A binder for this phage integrase SAM-like domain-containing protein from Paenibacillus must recognize a surface where charged and oily groups lie side by side. Helices present glutamates, aspartates, lysines and phenylalanines, and a connecting loop offers exposed backbone. The chemical problem is to cover the nonpolar parts while leaving the polar groups in contact with partners or water.

Target sequence: MSMIKEFEDWLIGNDNKILGRKLSKSSAYKYSRAINTISQDMIKEGLFEKSFYTNTSLQEIEKDILFIKNNKFFISKNQTGHNMYSVALDHFISFLQERD

Starting nanobody (VHH): QVQLVESGGGLVQAGGSLRLSCAASGITDYIGIMAWYRQDPGKQRALVARILYRGSTKYDDSVKGRFTISRDNAKNTVHLQMNSLKPEDTAVYYCNANRSLSGEDYWGQGTQVTVSS

Here is the predicted structure of the unmutated complex.
Amino acid sequence: MSMIKEFEDWLIGNDNKILGRKLSKSSAYKYSRAINTISQDMIKEGLFEKSFYTNTSLQEIEKDILFIKNNKFFISKNQTGHNMYSVALDHFISFLQERD
Amino acid sequence: QVQLVESGGGLVQAGGSLRLSCAASGITDYIGIMAWYRQDPGKQRALVARILYRGSTKYDDSVKGRFTISRDNAKNTVHLQMNSLKPEDTAVYYCNANRSLSGEDYWGQGTQVTVSS
């Protein structure tokens, strides 16, 4: 819970280097919730056992994100969502890399 | 198309061991949930054990401590090591693979396990 709020606040406070434009509060809300949506999809498939927000290992999270990006269901969902989910994941990596 | 092929069943004396194997073919990406079910005559299939992609397991209480489920993700195989077998373990055992978000649920043809007293 606190990490989702930290990520949302981080998104609001930082320029979007991937998209080259400022993030609105509504975009920050959508991206922070997209991470949880992806996590729950992967848990339902039996591929993951916990949310990205409860995992504290950057090394594990980076490996997991590569795994997701090759997942057939994720690729389709991401295309339908106009890359919202892959953008959210890329922001999440940047967020984790900047944390103390 | 996904196909599951079981092997390793047979006749064994009580107290003995068997190792069931299931090979999944036609998989082009990941399969998250693999399981073994058993079926007794006139009954519905019942879960014996299931294993998630990362190795987390669940067992029916009647087999805990005696059976061990394992998987090899590189080969898309699942195994059931059956130790300390009892006549009550006699059944047809089915391999199952599931991808619930895709609506995919695959079953093998089954392998007979018979435990003599």
């Amino acid at each position: 819970m606190s990490m989702i709020k930290e990520f949302e606040d981080w998104l609001i406070g930082n320029d979007n280097k991937i998209l080259g434009r400022k993030l609105s509060k509504s975009s920050a809300y959508k991206y922070s919730r997209a991470i949880n949506t992806i996590s729950q999809d992967m848990i339902k498939e039996g591929l993951f056992e916990k949310s990205f927000y409860t995992n504290t290992s950057l090394q594990e999270i980076e490996k997991d994100i590569l795994f997701i990006k090759n997942n057939k269901f994720f690729i389709s969902k991401n295309q339908t969502g106009h890359n919202m989910y892959s953008v959210a994941l890329d922001h999440f990596i940047s967020f984790l890399q900047e944390r103390d | 198309q996904v196909q599951l092929v079981e092997s390793g069943g047979g006749l064994v004396q009580a107290g003995g061991s068997l190792r069931l194997s299931c090979a999944a073919s036609g998989i082009t990406d990941y399969i998250g949930i693999m399981a073994w079910y058993r079926q007794d005559p006139g009954k519905q299939r019942a879960l014996v054990a299931r294993i998630l992609y990362r190795g987390s397991t669940k067992y029916d209480d009647s087999v805990k401590g005696r059976f061990t489920i394992s998987r090899d993700n590189a080969k898309n195989t699942v195994h059931l090591q059956m130790n300390s077998l009892k006549p009550e373990d006699t059944a047809v055992y089915y391999c199952n693979a599931n991808r619930s978000l895709s609506g995919e649920d695959y079953w093998g043809q089954g392998t007979q396990v018979t435990v003599s007293s």

Nothing here is measured: all structures and outcomes come from a prediction model. Numbering runs sequentially along each chain, not by an antibody scheme.

At the start, the nanobody's CDR1 rests on target Phe67 and Lys72. CDR2 follows the target loop from Gly46 to Glu49, with binder Arg54 forming a salt bridge to target Asp64, and CDR3 gathers around target Glu45. Each candidate edits the nanobody and is compared with the working design, the best so far.

## Candidate 1: G32Y/L52A

Gly32 in CDR1 grazes target Glu45, Gly46 and Leu47, while Leu52 in CDR2 packs against target Glu49. With G32Y/L52A, the nanobody is predicted to bind far worse, and no reliable pose emerges. Crowding by the tyrosine, lost packing at 52, or both could be responsible.

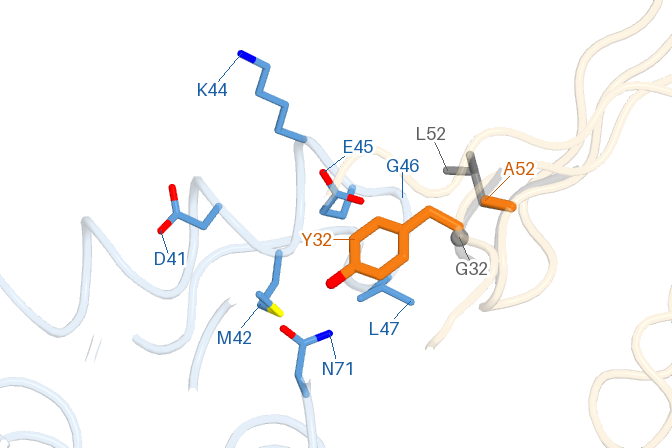
G32Y/L52A laid onto the earlier pose near target Glu45, Gly46 and Leu47, with old side chains gray, new ones orange and target residues blue. Dashes in these pictures mark polar contacts in a single prediction; some don't hold up in repeat predictions, and the text doesn't count them.

## Candidate 2: Y30P

Y30P replaces a CDR1 tyrosine that lies against target Phe67. This candidate is predicted to bind better and becomes the working design. Proline keeps the Phe67 contact, so an aromatic partner is unnecessary. Its ring may supply enough nonpolar surface while also stiffening the loop.

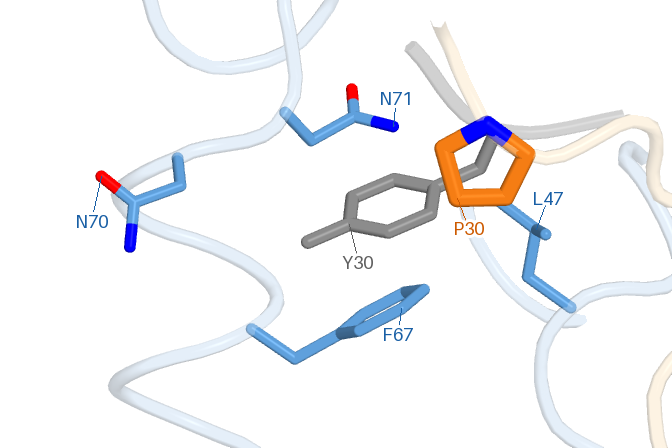
Y30P with target Leu47, Phe67, Asn70 and Asn71.

## Candidate 3: G55Y/L101Y

Gly55 in CDR2 brushes target Glu49. Leu101 in CDR3 packs against target Asp41, Glu45 and Phe73, and its backbone hydrogen-bonds to Glu45. G55Y/L101Y is predicted to bind worse. Tyr101 retains those contacts and adds a hydrogen bond to Asp41, while Tyr55 stays marginal. The contacts do not explain the loss, and neither edit can be singled out.

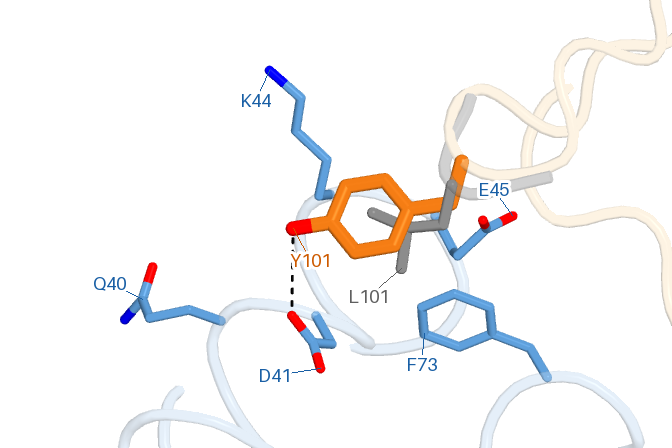
L101Y with target Asp41, Lys44, Glu45 and Phe73.

## Candidate 4: I33A

I33A shortens a CDR1 side chain that covers target Glu45 and Gly46. Predicted binding is much worse, with no dependable placement on the target. A target glycine leaves its backbone open to close packing, and alanine is probably too short to take advantage of it.

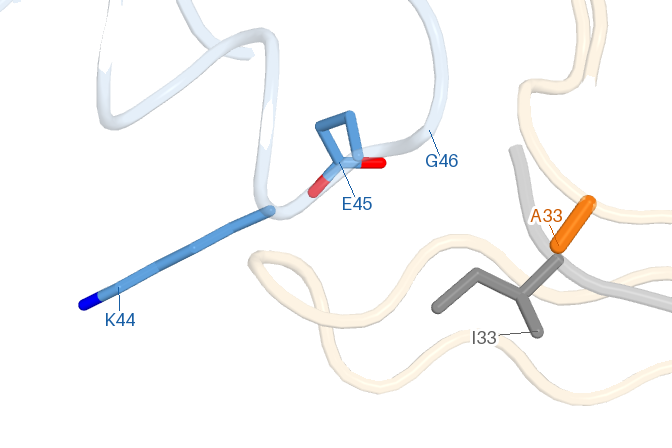
I33A with target Lys44, Glu45 and Gly46.

## Candidate 5: S102A

Ser102 in CDR3 makes only glancing contact with target Glu45, and S102A removes its hydroxyl. The prediction is essentially unchanged, so serine stays. Alanine sits just as loosely, suggesting that the hydroxyl contributes little in this design.

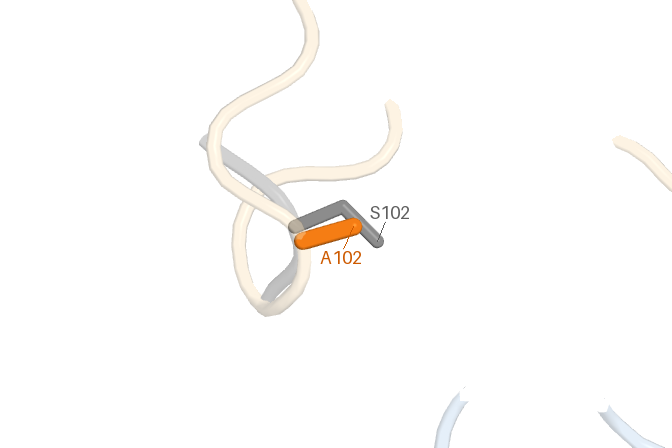
S102A, with no target residue close enough to be drawn.

## Candidate 6: S100R

S100R alters a CDR3 residue whose backbone hydrogen-bonds to target Glu45. The result is predicted to bind better, and the working design adopts it. Arginine keeps that bond and packs against target Lys44. Elsewhere, binder Asp29 gains hydrogen bonds to target Asn71 and the backbone of Lys72. No salt bridge to the arginine appears, so the benefit may come from packing and a small adjustment of the pose.

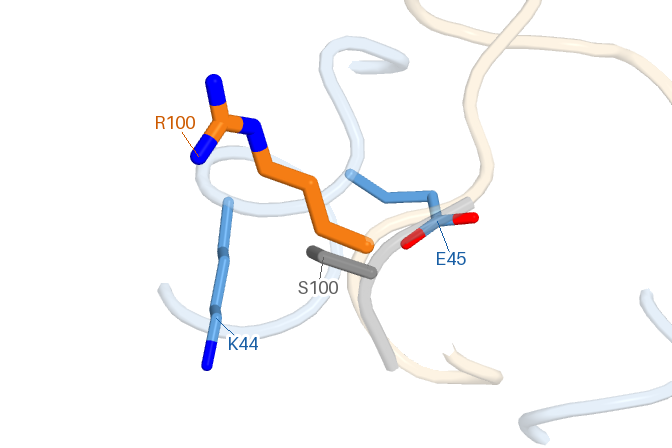
S100R with target Lys44 and Glu45.

## Candidate 7: L52Y

L52Y puts an aromatic ring in place of the leucine resting on target Glu49. The candidate is predicted to bind about equally well, and leucine is retained. Tyr52 packs against target Gly46 instead, as does binder Ile33, while binder Asp29 loses its packing on target Asn71. These exchanges appear to balance.

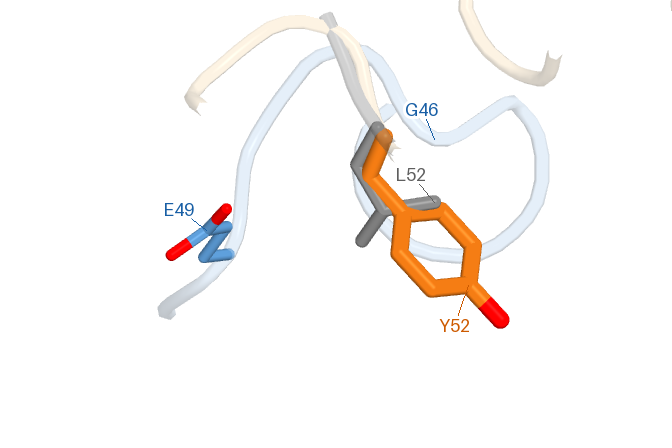
L52Y with target Gly46 and Glu49.

## Candidate 8: R99F

Arg99 in CDR3 only skims target Glu45. After R99F, the nanobody is predicted to bind far worse and has no trustworthy pose. A rigid, nonpolar ring may be a poor neighbor for the carboxylate, or may disturb the shape of CDR3.

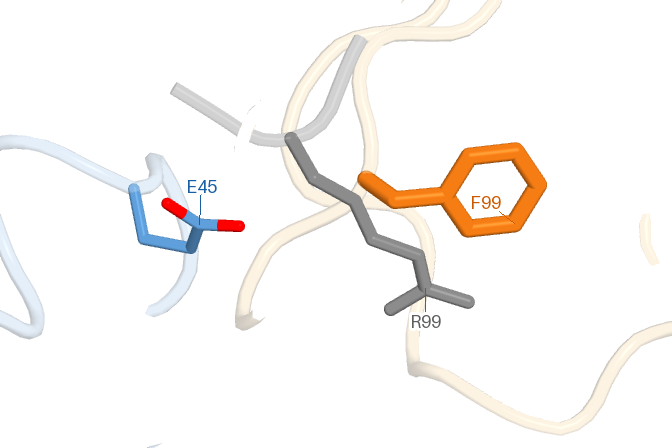
R99F laid onto the earlier pose, beside target Glu45.

## Candidate 9: G32S

G32S adds a small polar side chain where CDR1 passes target Glu45, Gly46 and Leu47. Even this modest addition is predicted to bind much worse, leaving the pose uncertain. There may be no room for a side chain, or the loop may need backbone angles that only glycine readily adopts.

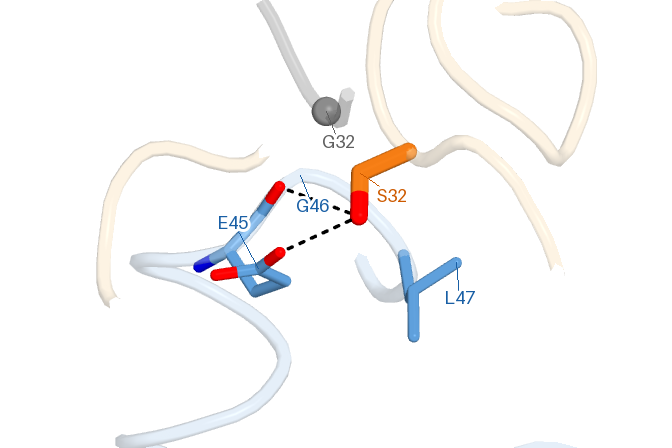
G32S with target Glu45, Gly46 and Leu47.

## Candidate 10: R99K

R99K keeps the positive charge at a position in light contact with target Glu45. Predicted binding is about the same, and the edit is not kept. Lysine touches Glu45 just as lightly, though binder Asp29 loses its hydrogen bond to target Asn71. Arginine's guanidinium group seems dispensable.

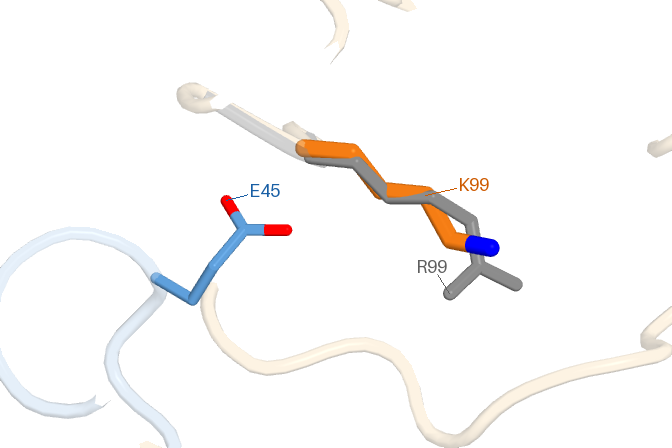
R99K beside target Glu45.

## Candidate 11: P30W/G32I

P30W/G32I enlarges both the proline on target Phe67 and the glycine bordering target Glu45 to Leu47. The pair is predicted to bind far worse, without a credible pose. Given the serine result, Ile32 could account for this alone, so little can be concluded about tryptophan at 30.

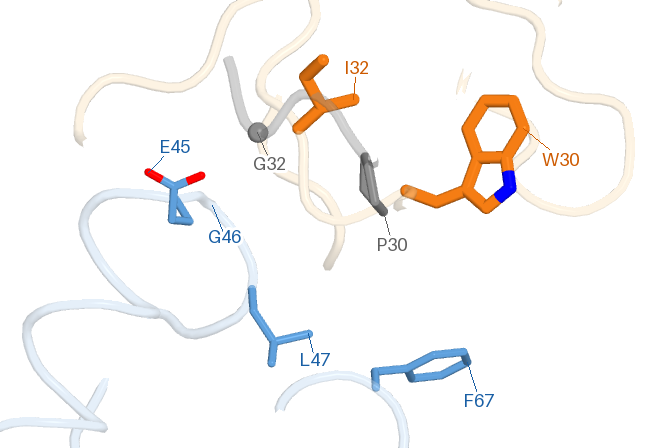
P30W/G32I with target Glu45, Gly46, Leu47 and Phe67.

## Candidate 12: R99E

R99E reverses the charge of the arginine at the edge of target Glu45. The model predicts much worse binding and cannot place the nanobody with confidence. Repulsion between the carboxylates is a likely cause, consistent with lysine being tolerated.

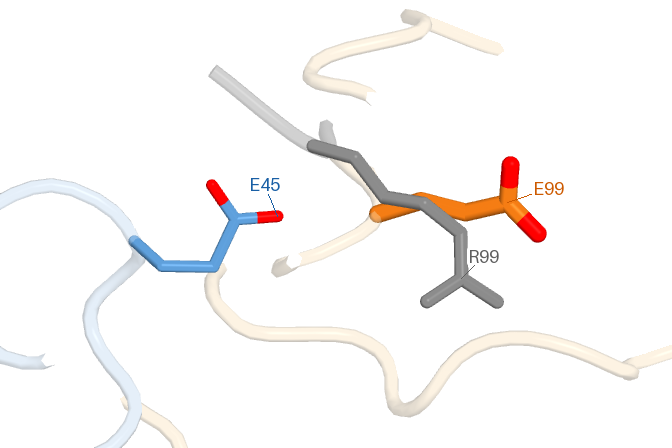
R99E laid onto the earlier pose, beside target Glu45.

## Candidate 13: I31P

Ile31 in CDR1 has a faint contact with target Leu47, and I31P places a proline there, next to binder Pro30. This variant is predicted to bind worse. Pro31 makes no lasting target contact, and binder Asp29 loses its hydrogen bond to target Asn71. Consecutive prolines may restrict the loop too much.

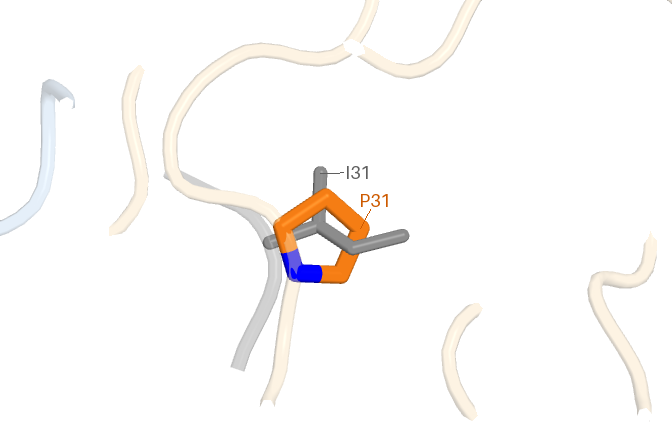
I31P, with no target residue near enough to be shown.

## Candidate 14: G32L

G32L introduces a nonpolar side chain at the glycine skirting target Glu45, Gly46 and Leu47. It is predicted to bind far worse. Leu32 finds no persistent partner, although binder Ile31 now packs on target Leu47 and Phe67, and binder Ile33 on target Gly46. Binder Asp29 loses its packing on target Lys72, and hydrogen bonds break from binder Arg54 to target Leu47 and from binder Ser56 to target Glu49. A side chain at 32 apparently forces a rearrangement that reaches CDR2.

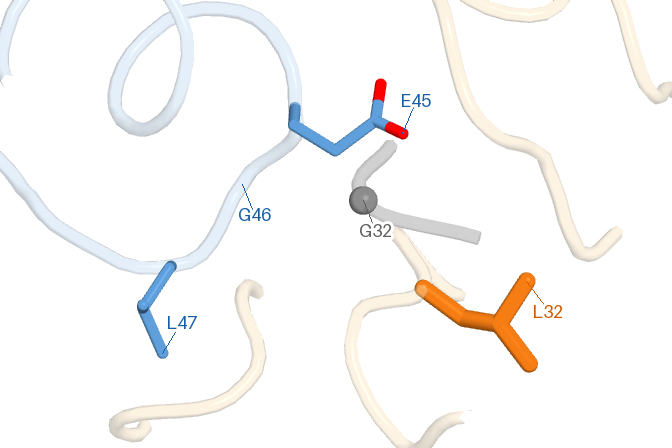
G32L with target Glu45, Gly46 and Leu47.

## Candidate 15: S56D/R99N

Ser56 in CDR2 hydrogen-bonds through its backbone to target Glu49, and Arg99 lies at the fringe of target Glu45. S56D/R99N is predicted to bind better, and both edits enter the working design. Asn99 packs against Glu45. Asp56 packs against Glu49 despite their like charges, and binder Arg50 forms a salt bridge to Glu49 that may offset the repulsion. Binder Pro30 gains contact with target Asn70 and binder Ile33 with target Gly46, while binder Asp29 loses its links to target Asn71 and the Lys72 backbone. Neither edit is tested alone, so the gain belongs to the pair.

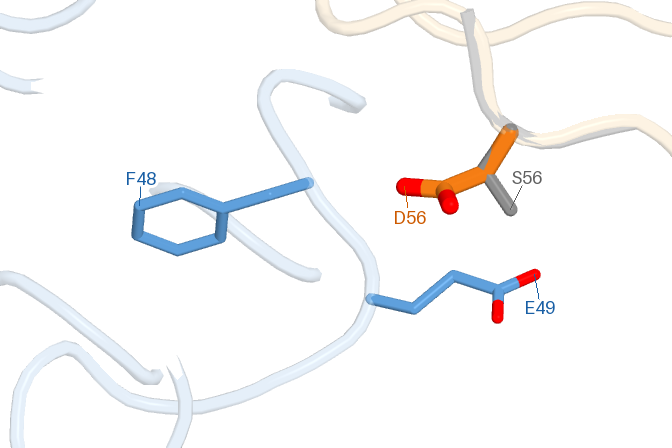
S56D with target Phe48 and Glu49, the old binder laid onto the new pose.

## Candidate 16: P30A/L101F

Pro30 now touches target Phe67 and Asn70, and Leu101 sits among target Asp41, Lys44 and Phe73, with its backbone bonded to Glu45. For P30A/L101F, predicted binding is far worse and the pose is unresolved. Alanine may loosen CDR1, or phenylalanine may fit the leucine's space poorly; the effects cannot be separated.

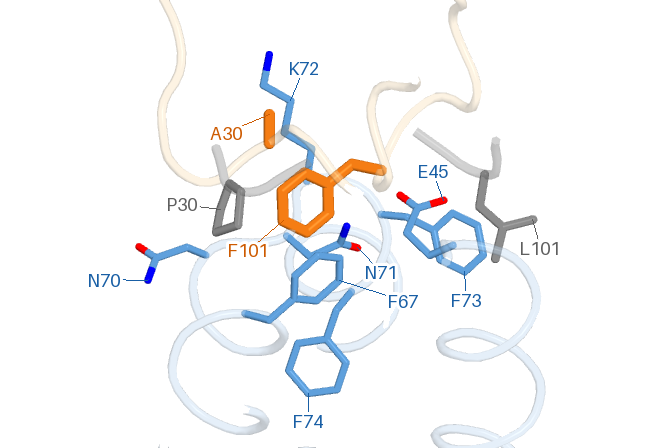
P30A/L101F laid onto the earlier pose, with target Glu45, Phe67, Asn70 and Phe73.

## Candidate 17: L52G

L52G removes a side chain that now spans target Gly46, Phe48 and Glu49. The nanobody is predicted to bind much worse, and no convincing complex forms. Since tyrosine was tolerated earlier, this position probably needs bulk against the target loop, though glycine's flexibility could also unsettle CDR2.

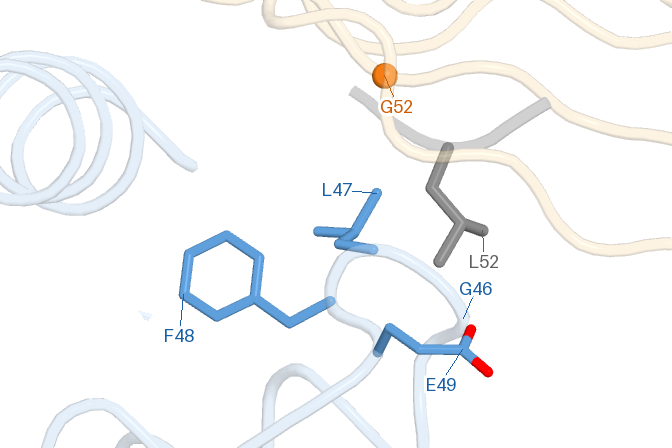
L52G with target Gly46, Leu47, Phe48 and Glu49.

## What the target asks of a binder

The best design overall is candidate 15, carrying Y30P/S56D/R99N/S100R. It is predicted to bind far better than the starting nanobody, with a confidently modelled interface.

Final sequence: QVQLVESGGGLVQAGGSLRLSCAASGITDPIGIMAWYRQDPGKQRALVARILYRGDTKYDDSVKGRFTISRDNAKNTVHLQMNSLKPEDTAVYYCNANNRLSGEDYWGQGTQVTVSS

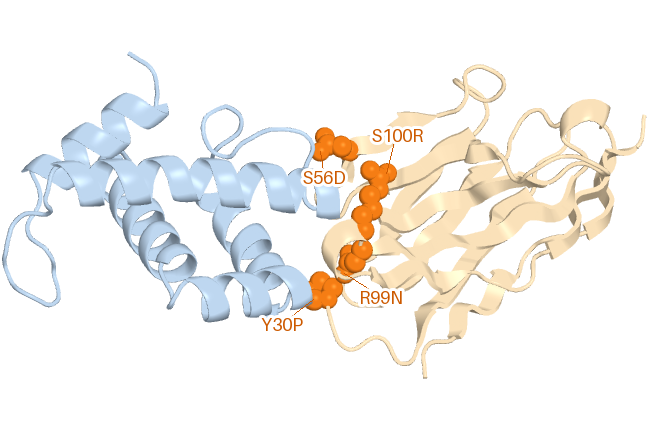
The final complex, with the target pale blue, the binder pale orange and side chains that differ from the start as orange spheres.

The predictions favor close coverage of the target loop. Binder position 33 needs more than a methyl group over target Gly46, with isoleucine serving well, and position 52 needs a large side chain such as leucine or tyrosine. Binder Tyr53 and Arg54, never varied, pair their backbones with target Gly46 and Leu47. Proline at binder position 30 suits target Phe67, provided that glycine remains at 32.

Around target Glu45, the predictions favor backbone hydrogen bonds from binder residues 100 to 102, with arginine at 100 and leucine at 101 against target Phe73. Position 99 accepts arginine or lysine, or asparagine when accompanied by Asp56. Salt bridges complete the modelled interface, joining binder Arg50, Arg54 and Glu104 to target Glu49, Asp64 and Lys72, respectively.

The models argue against a side chain at binder position 32, proline at 31, alanine at 33, glycine at 52, and phenylalanine or glutamate at 99. Aromatic residues at 101 are doubtful, but appear only alongside other edits. Positions 32 and 99 show that a residue with little target contact can still matter greatly to predicted binding.